Mutating a minibinder against a bacterial cyclase

The target was a bacterial cyclase.

Target sequence: MLIDLSVKVTRSSNKDALDNEKMVSFGHSGTHFDVMNKEFPLVFTKRKGIVFDVSGIFDRDIDVSDIDISFVEADMFIAFYTGFIEKEYYGTKVYFTLHPQLSDELIDQLIHRRVSIIGIDFAGVRRGIEHTPKDQYCADKGIFIIENLCNLGKVLNGKNIMKFTANTYPINFAGMTGLPCRVVAEVE

Starting binder sequence: MELTEEQKQLKFLMTEFAGEAFYWVGMPLDEILKQIEEYLKKKTDDEEFIAYVVEYVKEELEKN

Co-folded model of the target and the binder:
């Protein structure tokens, strides 16, 4: 069964990106891969994936103890389901400012375990001015963030954890820090 | 201004933050510039560089 993890981007959701070619990178539109100043590793196109249900956490950072870290292996696509994109809707100010966060310790544990991709259904692993430096920190370690995933709850299908096969196809833009991407989950 | 590699990276990150904050979040320009200044002061004591980045971002955002 194929589940599309990518948000639908409409003409209206791209209006500000279309009006500003210098500062706004439309590479950060919708579901996208935060490539920063690196290149998309082509081997990351297909990865073993796992999604963790962390939707019960809204008043603190999502931390290592909120998942069973023993399921995290090298070369995986690790996804975190919060439900935030379904509740607050992609593109609103609340969506961009009040989203959940991953703790610095959780991010460092994922880096230590040499995962390929951290996938989230919210606007960034950190809020505000810490967001972009954290994306770069991960990229410098060869670990990349995909933001604004959707339908992770459908992958879980009422469970707290679900394995899937991740298929990730970013647009091959040069000179952009974000690559809009189609992400499709294969669930057995 | 001639920048070190570390300063080029900081400028790059602050420029990316500014674009996201201004166009996607709708943060006021004065708040963006204040946050950039405060962040950079934690990373370096090169006041000429900090002022350069703040002015660079201000000029870039005011063009629109």
């Amino acid at each position: 069964m194929l589940i599309d993890l990518s948000v639908k981007v409409t003409r209206s959701s791209n209006k500000d990106a279309l009006d500003n070619e210098k500062m706004v990178s439309f590479g950060h539109s919708g579901t996208h891969f935060d490539v920063m100043n690196k290149e998309f590793p082509l081997v990351f196109t297909k990865r073993k994936g796992i999604v963790f249900d962390v939707s019960g956490i809204f008043d603190r950072d999502i931390d290592v103890s909120d998942i069973d870290i023993s399921f995290v292996e090298a070369d995986m696509f690790i996804a975190f389901y919060t439900g935030f994109i379904e509740k607050e809707y992609y593109g609103t100010k609340v969506y961009f400012t009040l989203h959940p966060q991953l703790s610095d310790e959780l991010i460092d544990q994922l880096i230590h375990r040499r995962v390929s991709i951290i996938g989230i259904d919210f606007a960034g692993v950190r809020r505000g001015i810490e967001h972009t430096p954290k994306d770069q920190y991960c990229a410098d370690k060869g670990i990349f963030i995909i933001e604004n995933l959707c339908n992770l709850g459908k992958v879980l299908n009422g469970k707290n954890i679900m394995k899937f096969t991740a298929n990730t196809y970013p647009i091959n833009f040069a000179g952009m820090t974000g690559l809009p991407c189609r992400v499709v989950a294969e669930v057995e | 201004m001639e920048l070190t590699e570390e300063q080029k990276q900081l400028k790059f990150l602050m420029t990316e933050f500014a674009g996201e904050a201004f166009y996607w979040v709708g943060m006021p320009l004065d708040e963006i510039l204040k946050q950039i200044e405060e962040y950079l002061k934690k990373k370096t004591d090169d006041e000429e560089f900090i002022a350069y980045v703040v002015e660079y971002v201000k000029e870039e955002l005011e063009k629109n």

All structures and binding effects described here were predicted by computation, and none was measured.

Step 1 made Q35W in helix 2 of the binder, where the glutamine had only grazed target I129. Per the model, Q35W probably impaired recognition of the target severely. The variant could not be placed reliably, so there were no new contacts to examine. A bulky indole may not have fitted at this edge of the interface. The starting design remained the parent.

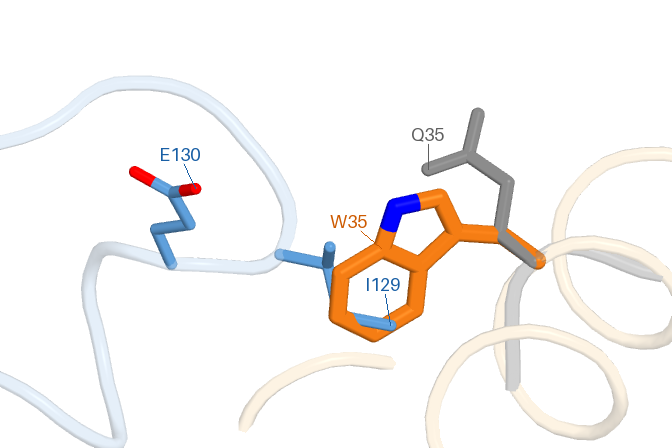
Q35W laid onto the parent's pose near target I129 and E130, with the old side chain in gray, the new one in orange and target residues in blue. In every panel, a dashed line is a polar contact in that particular model; the discussion ignores those that don't recur across predictions.

Step 2 made Q9E in helix 1, at a glutamine that lightly touched target Q136 and D140. The Q9E variant showed essentially unchanged predicted binding and was not kept. The new carboxylate sat near the negative charge of target D140, a normally unfavorable pairing that solvent may have softened.

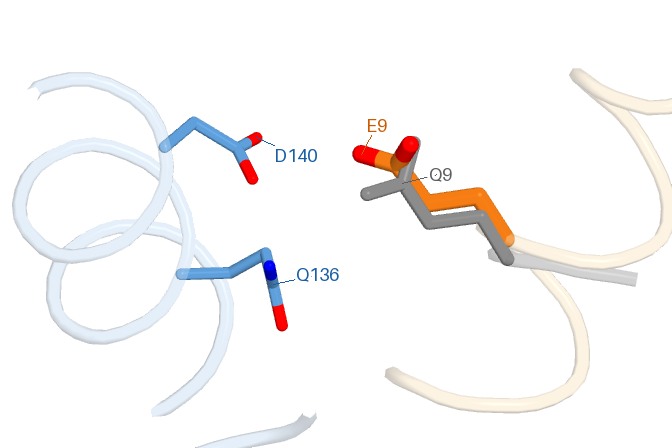
Q9E beside target Q136 and D140.

Step 3 made W24F in helix 1, where the tryptophan lay against target A17, V24, S29 and F96. Modelled binding after W24F was about the same, and W24 stayed. The phenylalanine held on to target A17 and F96 and met N14 and H28, while binder Y23 gained contact with target A17. A smaller aromatic ring apparently covered this patch adequately.

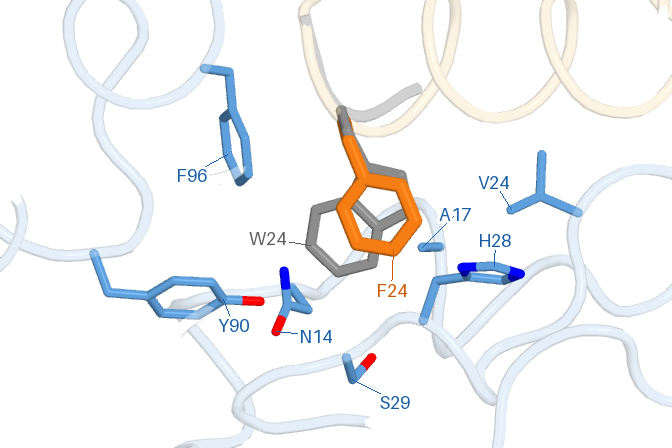
W24F among target N14, A17, V24, H28, S29 and F96.

Step 4 made V25P in helix 1, at a valine in marginal contact with target K93, F96 and T97. According to the model, V25P probably left recognition intact, and it was not adopted. Proline sat more closely against all three residues, but binder W24 lost contact with target S29. The gain and the loss may have offset each other.

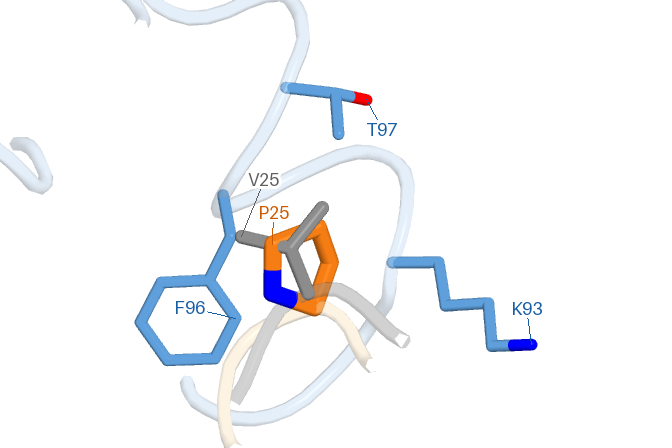
V25P next to target K93, F96 and T97.

Step 5 made V25I, adding one carbon to the same loosely engaged valine. The V25I variant showed much the same computed binding, so the parent stood. Isoleucine rested on target F96, but a little more hydrophobic contact seemed to count for little here.

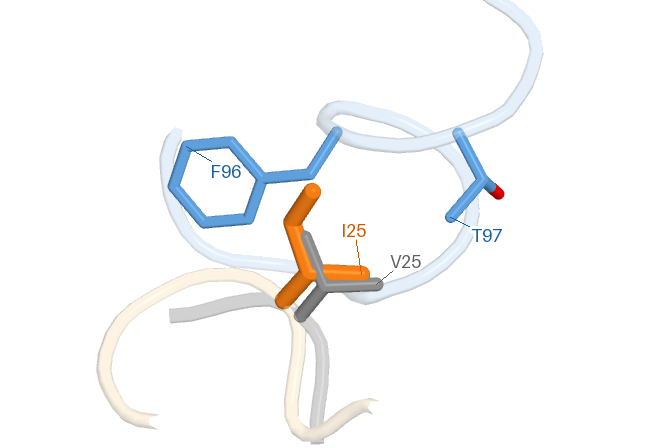
V25I with target F96 and T97.

Step 6 made V25E, putting a charge where valine had skirted target K93, F96 and T97. Predicted binding after V25E improved, and the variant became the parent. The glutamate lay against target F96 and T97, and binder E16 picked up contact with target T132. No salt bridge appeared, and proline had reached both F96 and T97 without benefit, so the contacts did not clearly explain the gain.

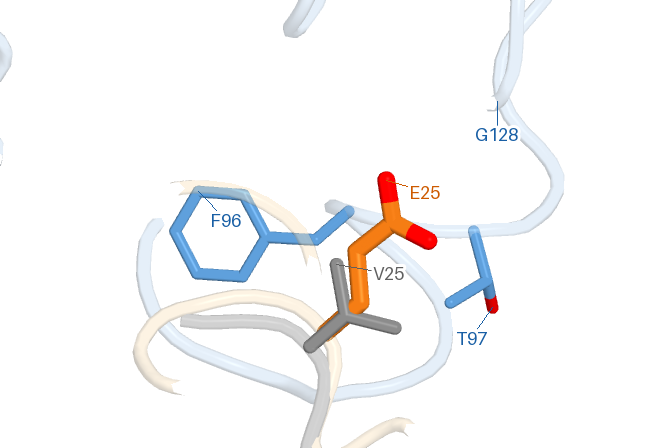
V25E near target F96, T97 and G128.

Step 7 made Q9K/F17N in helix 1. In the parent, Q9 brushed target N37, Q136 and D140, and F17 leaned on target G128 and I129. Per the model, the pair probably enhanced recognition, and both mutations were carried forward. K9 formed a salt bridge with target D140, while N17 touched target I129 and T132 and hydrogen-bonded to the latter. Binder W24 gained target N14, and binder E16 lost target T132. Either new polar interaction could have helped, but their effects were not separated.

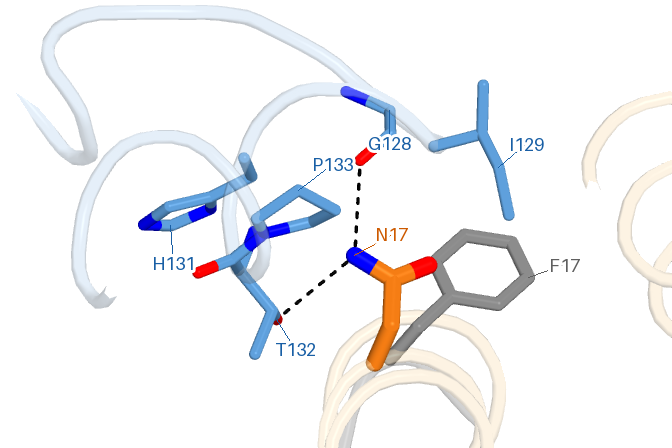
F17N among target G128, I129, H131, T132 and P133.

Step 8 made Y23R in helix 1, where the tyrosine rested on target N20 and M23. The Y23R variant showed reduced predicted binding and was dropped. Arginine reached instead to target D16 and formed a salt bridge. Meanwhile binder E20 lost its hydrogen bond to target H28, and binder W24 lost target N14 and A17. The new charge pair apparently did not repay the loss of the ring and the disturbance to its neighbors.

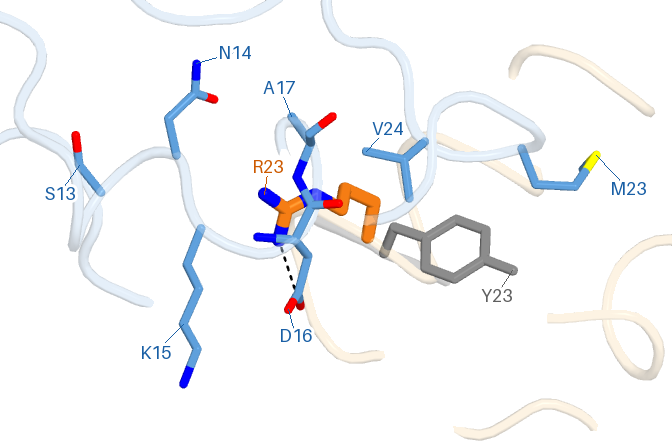
Y23R with target N14, D16, A17 and M23.

Step 9 made N17Y/W24F. N17 had contacted target I129 and hydrogen-bonded to T132, and W24 had covered target N14, A17, H28, S29 and F96. Computed binding after the double mutation was about unchanged, and the parent was retained. Y17 lay on target G128 and I129, as the original phenylalanine had, and F24 met target A17, S25, H28 and F96. Since W24F alone had been neutral in an earlier parent, aromatic packing at position 17 may have substituted for the hydrogen bond.

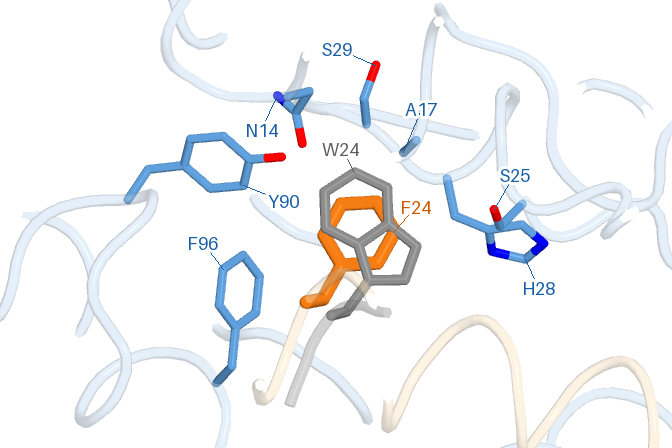
W24F, made alongside N17Y, among target A17, S25, H28 and F96.

Step 10 made Y39F/N64E. Y39 in helix 2 sat against target I129 and P133, and N64, in the binder's terminal loop, made a backbone hydrogen bond to target K22. The model indicated that the pair probably impaired recognition, and neither mutation was kept. F39 preserved both packing partners, whereas E64 had no lasting contact with the target. The cost could have come from the lost terminal hydrogen bond, the missing tyrosine hydroxyl, or both.

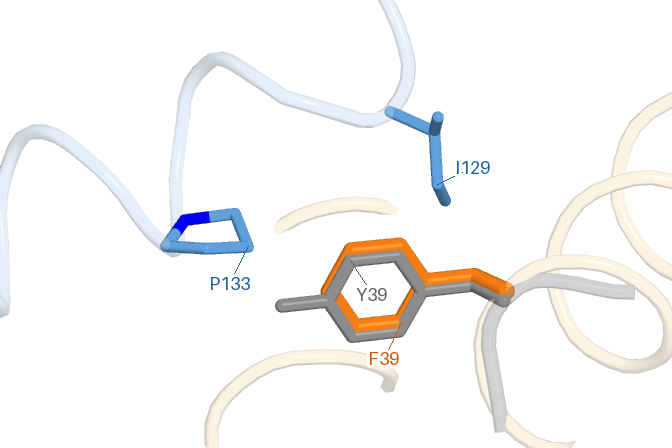
Y39F against target I129 and P133.

Step 11 made N17I, replacing the asparagine that touched target I129 and T132 and hydrogen-bonded to the threonine. The N17I variant showed greatly reduced predicted binding and was discarded. No dependable structure of the complex emerged. Loss of the hydrogen bond seemed an incomplete explanation, because the tyrosine in step 9 had also lacked it. Isoleucine branches next to the backbone and may have crowded a spot that accepted asparagine or a flat ring.

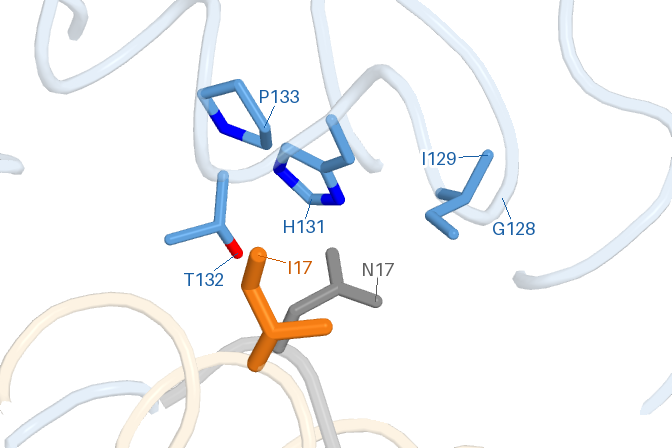
N17I near target G128, I129, H131, T132 and P133.

Step 12 made E20Q in helix 1, where the glutamate lay against target H28 and hydrogen-bonded to it. Modelled binding after E20Q stayed about level, and E20 was retained. The glutamine only skimmed target H28, H131 and T132. This suggested that the hydrogen bond added little overall, perhaps because water competed for both partners.

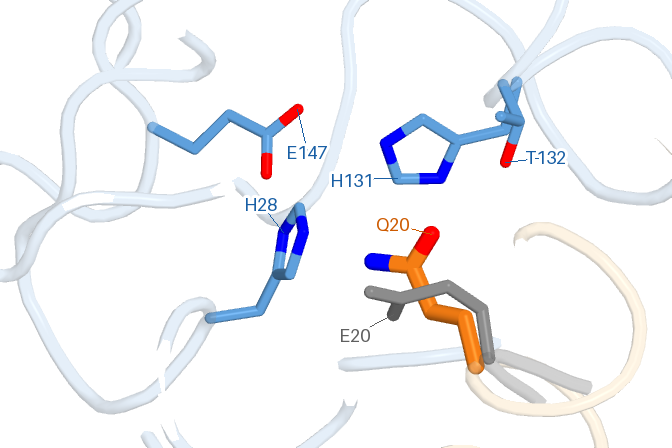
E20Q with target H28, H131, T132 and E147.

Step 13 made L13I in helix 1, at a leucine nestled against target T132, P133 and Q136. Per the model, L13I probably enhanced recognition, and this variant became the parent. Isoleucine kept the same three partners, and the differences appeared elsewhere. Binder F12 reached target M36, binder N17 added a backbone hydrogen bond to target T132, and binder W24 exchanged target N14 for S25. The altered side-chain shape may have seated the whole helix more snugly.

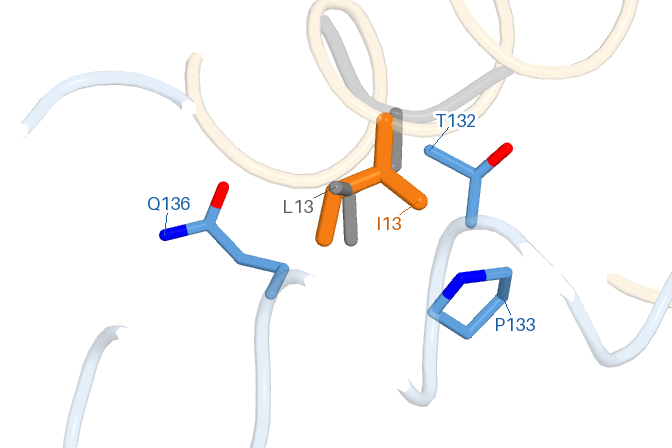
L13I against target T132, P133 and Q136.

Step 14 made Y39I, removing the helix 2 ring that covered target I129 and P133. The Y39I variant showed a large drop in computed binding, and Y39 stayed. The model found no trustworthy placement for it. Phenylalanine had maintained both contacts in step 10, so the shorter, branched isoleucine plausibly lacked the reach or flat face needed to span them.

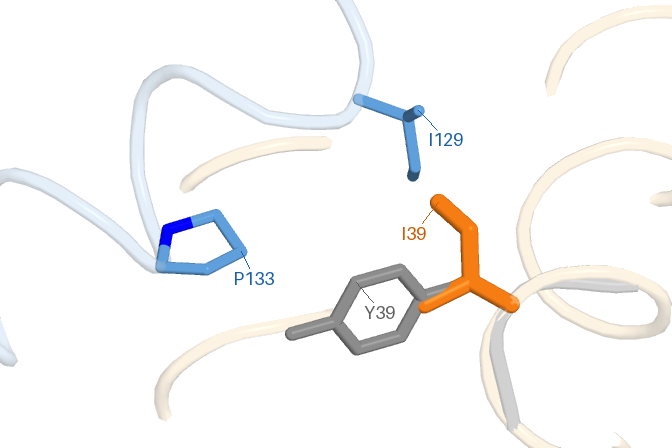
Y39I laid onto the parent's pose beside target I129 and P133.

Step 15 made I13L/W24S. I13 had contacted target T132, P133 and Q136, and W24 had spread across target A17, S25, H28, S29 and F96. Predicted binding after I13L/W24S fell sharply, and the parent was kept. L13 held the same partners, but S24 scarcely reached target S25 and F96. Binder F12 lost target M36 and N37, and binder N17 lost its backbone hydrogen bond to target T132, although binder E25 gained target F96. Undoing step 13 likely explained part of the fall, and stripping the aromatic patch of its ring likely explained the rest, though W24S was not tried alone.

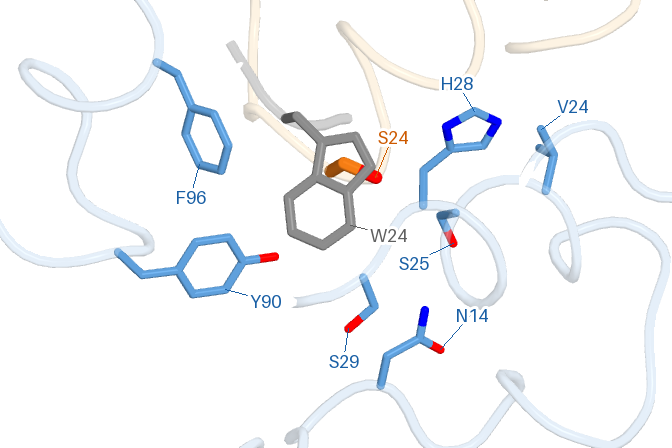
W24S among target S25, H28, S29 and F96.

Step 16 made K41A in helix 2, at a lysine with no persistent target contact. According to the model, K41A probably left recognition intact, and it was not adopted. Alanine also stayed clear of the target, which likely explained the indifference. A hydrogen bond appeared between binder Y23 and target N20 without evident benefit.

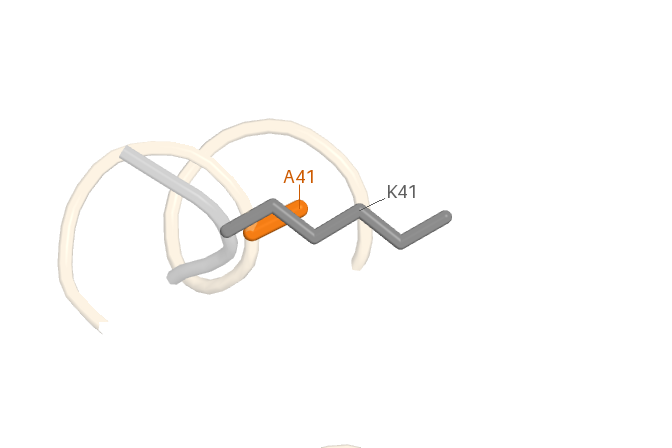
K41A, with no target residue close enough to be drawn.

The best design was the parent established in step 13. It carried Q9K/L13I/F17N/V25E, its interface was modelled with confidence, and its predicted binding was far better than that of the starting design.

Final binder sequence: MELTEEQKKLKFIMTENAGEAFYWEGMPLDEILKQIEEYLKKKTDDEEFIAYVVEYVKEELEKN

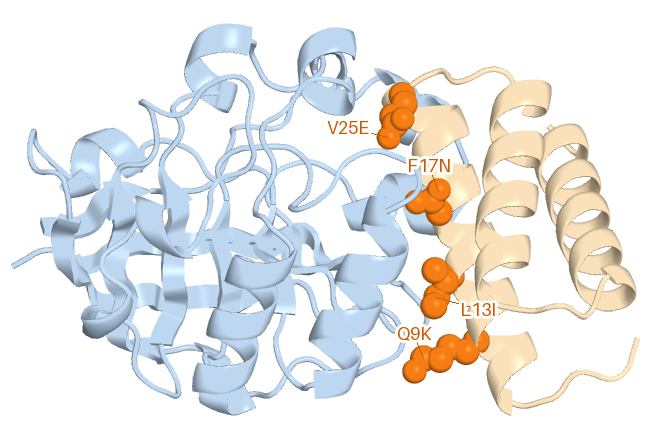
The final complex, with the target in pale blue, the binder in pale orange and the side chains of Q9K/L13I/F17N/V25E as orange spheres.

Overall, the predictions favored a binder that laid helix 1 across the target, with aromatic rings on two patches. Binder position 24 needed a ring to cover target A17, H28 and F96, and tryptophan and phenylalanine served about equally. Binder Y39, from helix 2, covered target I129 and P133. Nearby, isoleucine was preferred to leucine at binder position 13, against target T132, P133 and Q136. The final interface also included binder F12 and E16 at target T177, binder M14 at target I129, and a salt bridge from binder E60 to target K22, though none of these was tested by mutation.

Among polar residues, the predictions favored binder K9 and N17 as a pair, the lysine facing target D140 and the asparagine hydrogen-bonding to target T132 and the backbone of G128. They also preferred glutamate to the nonpolar residues tried at binder position 25, and were indifferent to E20Q and K41A. They argued against tryptophan at binder position 35, isoleucine at 17 or 39, arginine at 23, and the combinations I13L/W24S and Y39F/N64E. A new salt bridge or closer packing at one position did not improve predicted binding when neighboring residues lost their own contacts.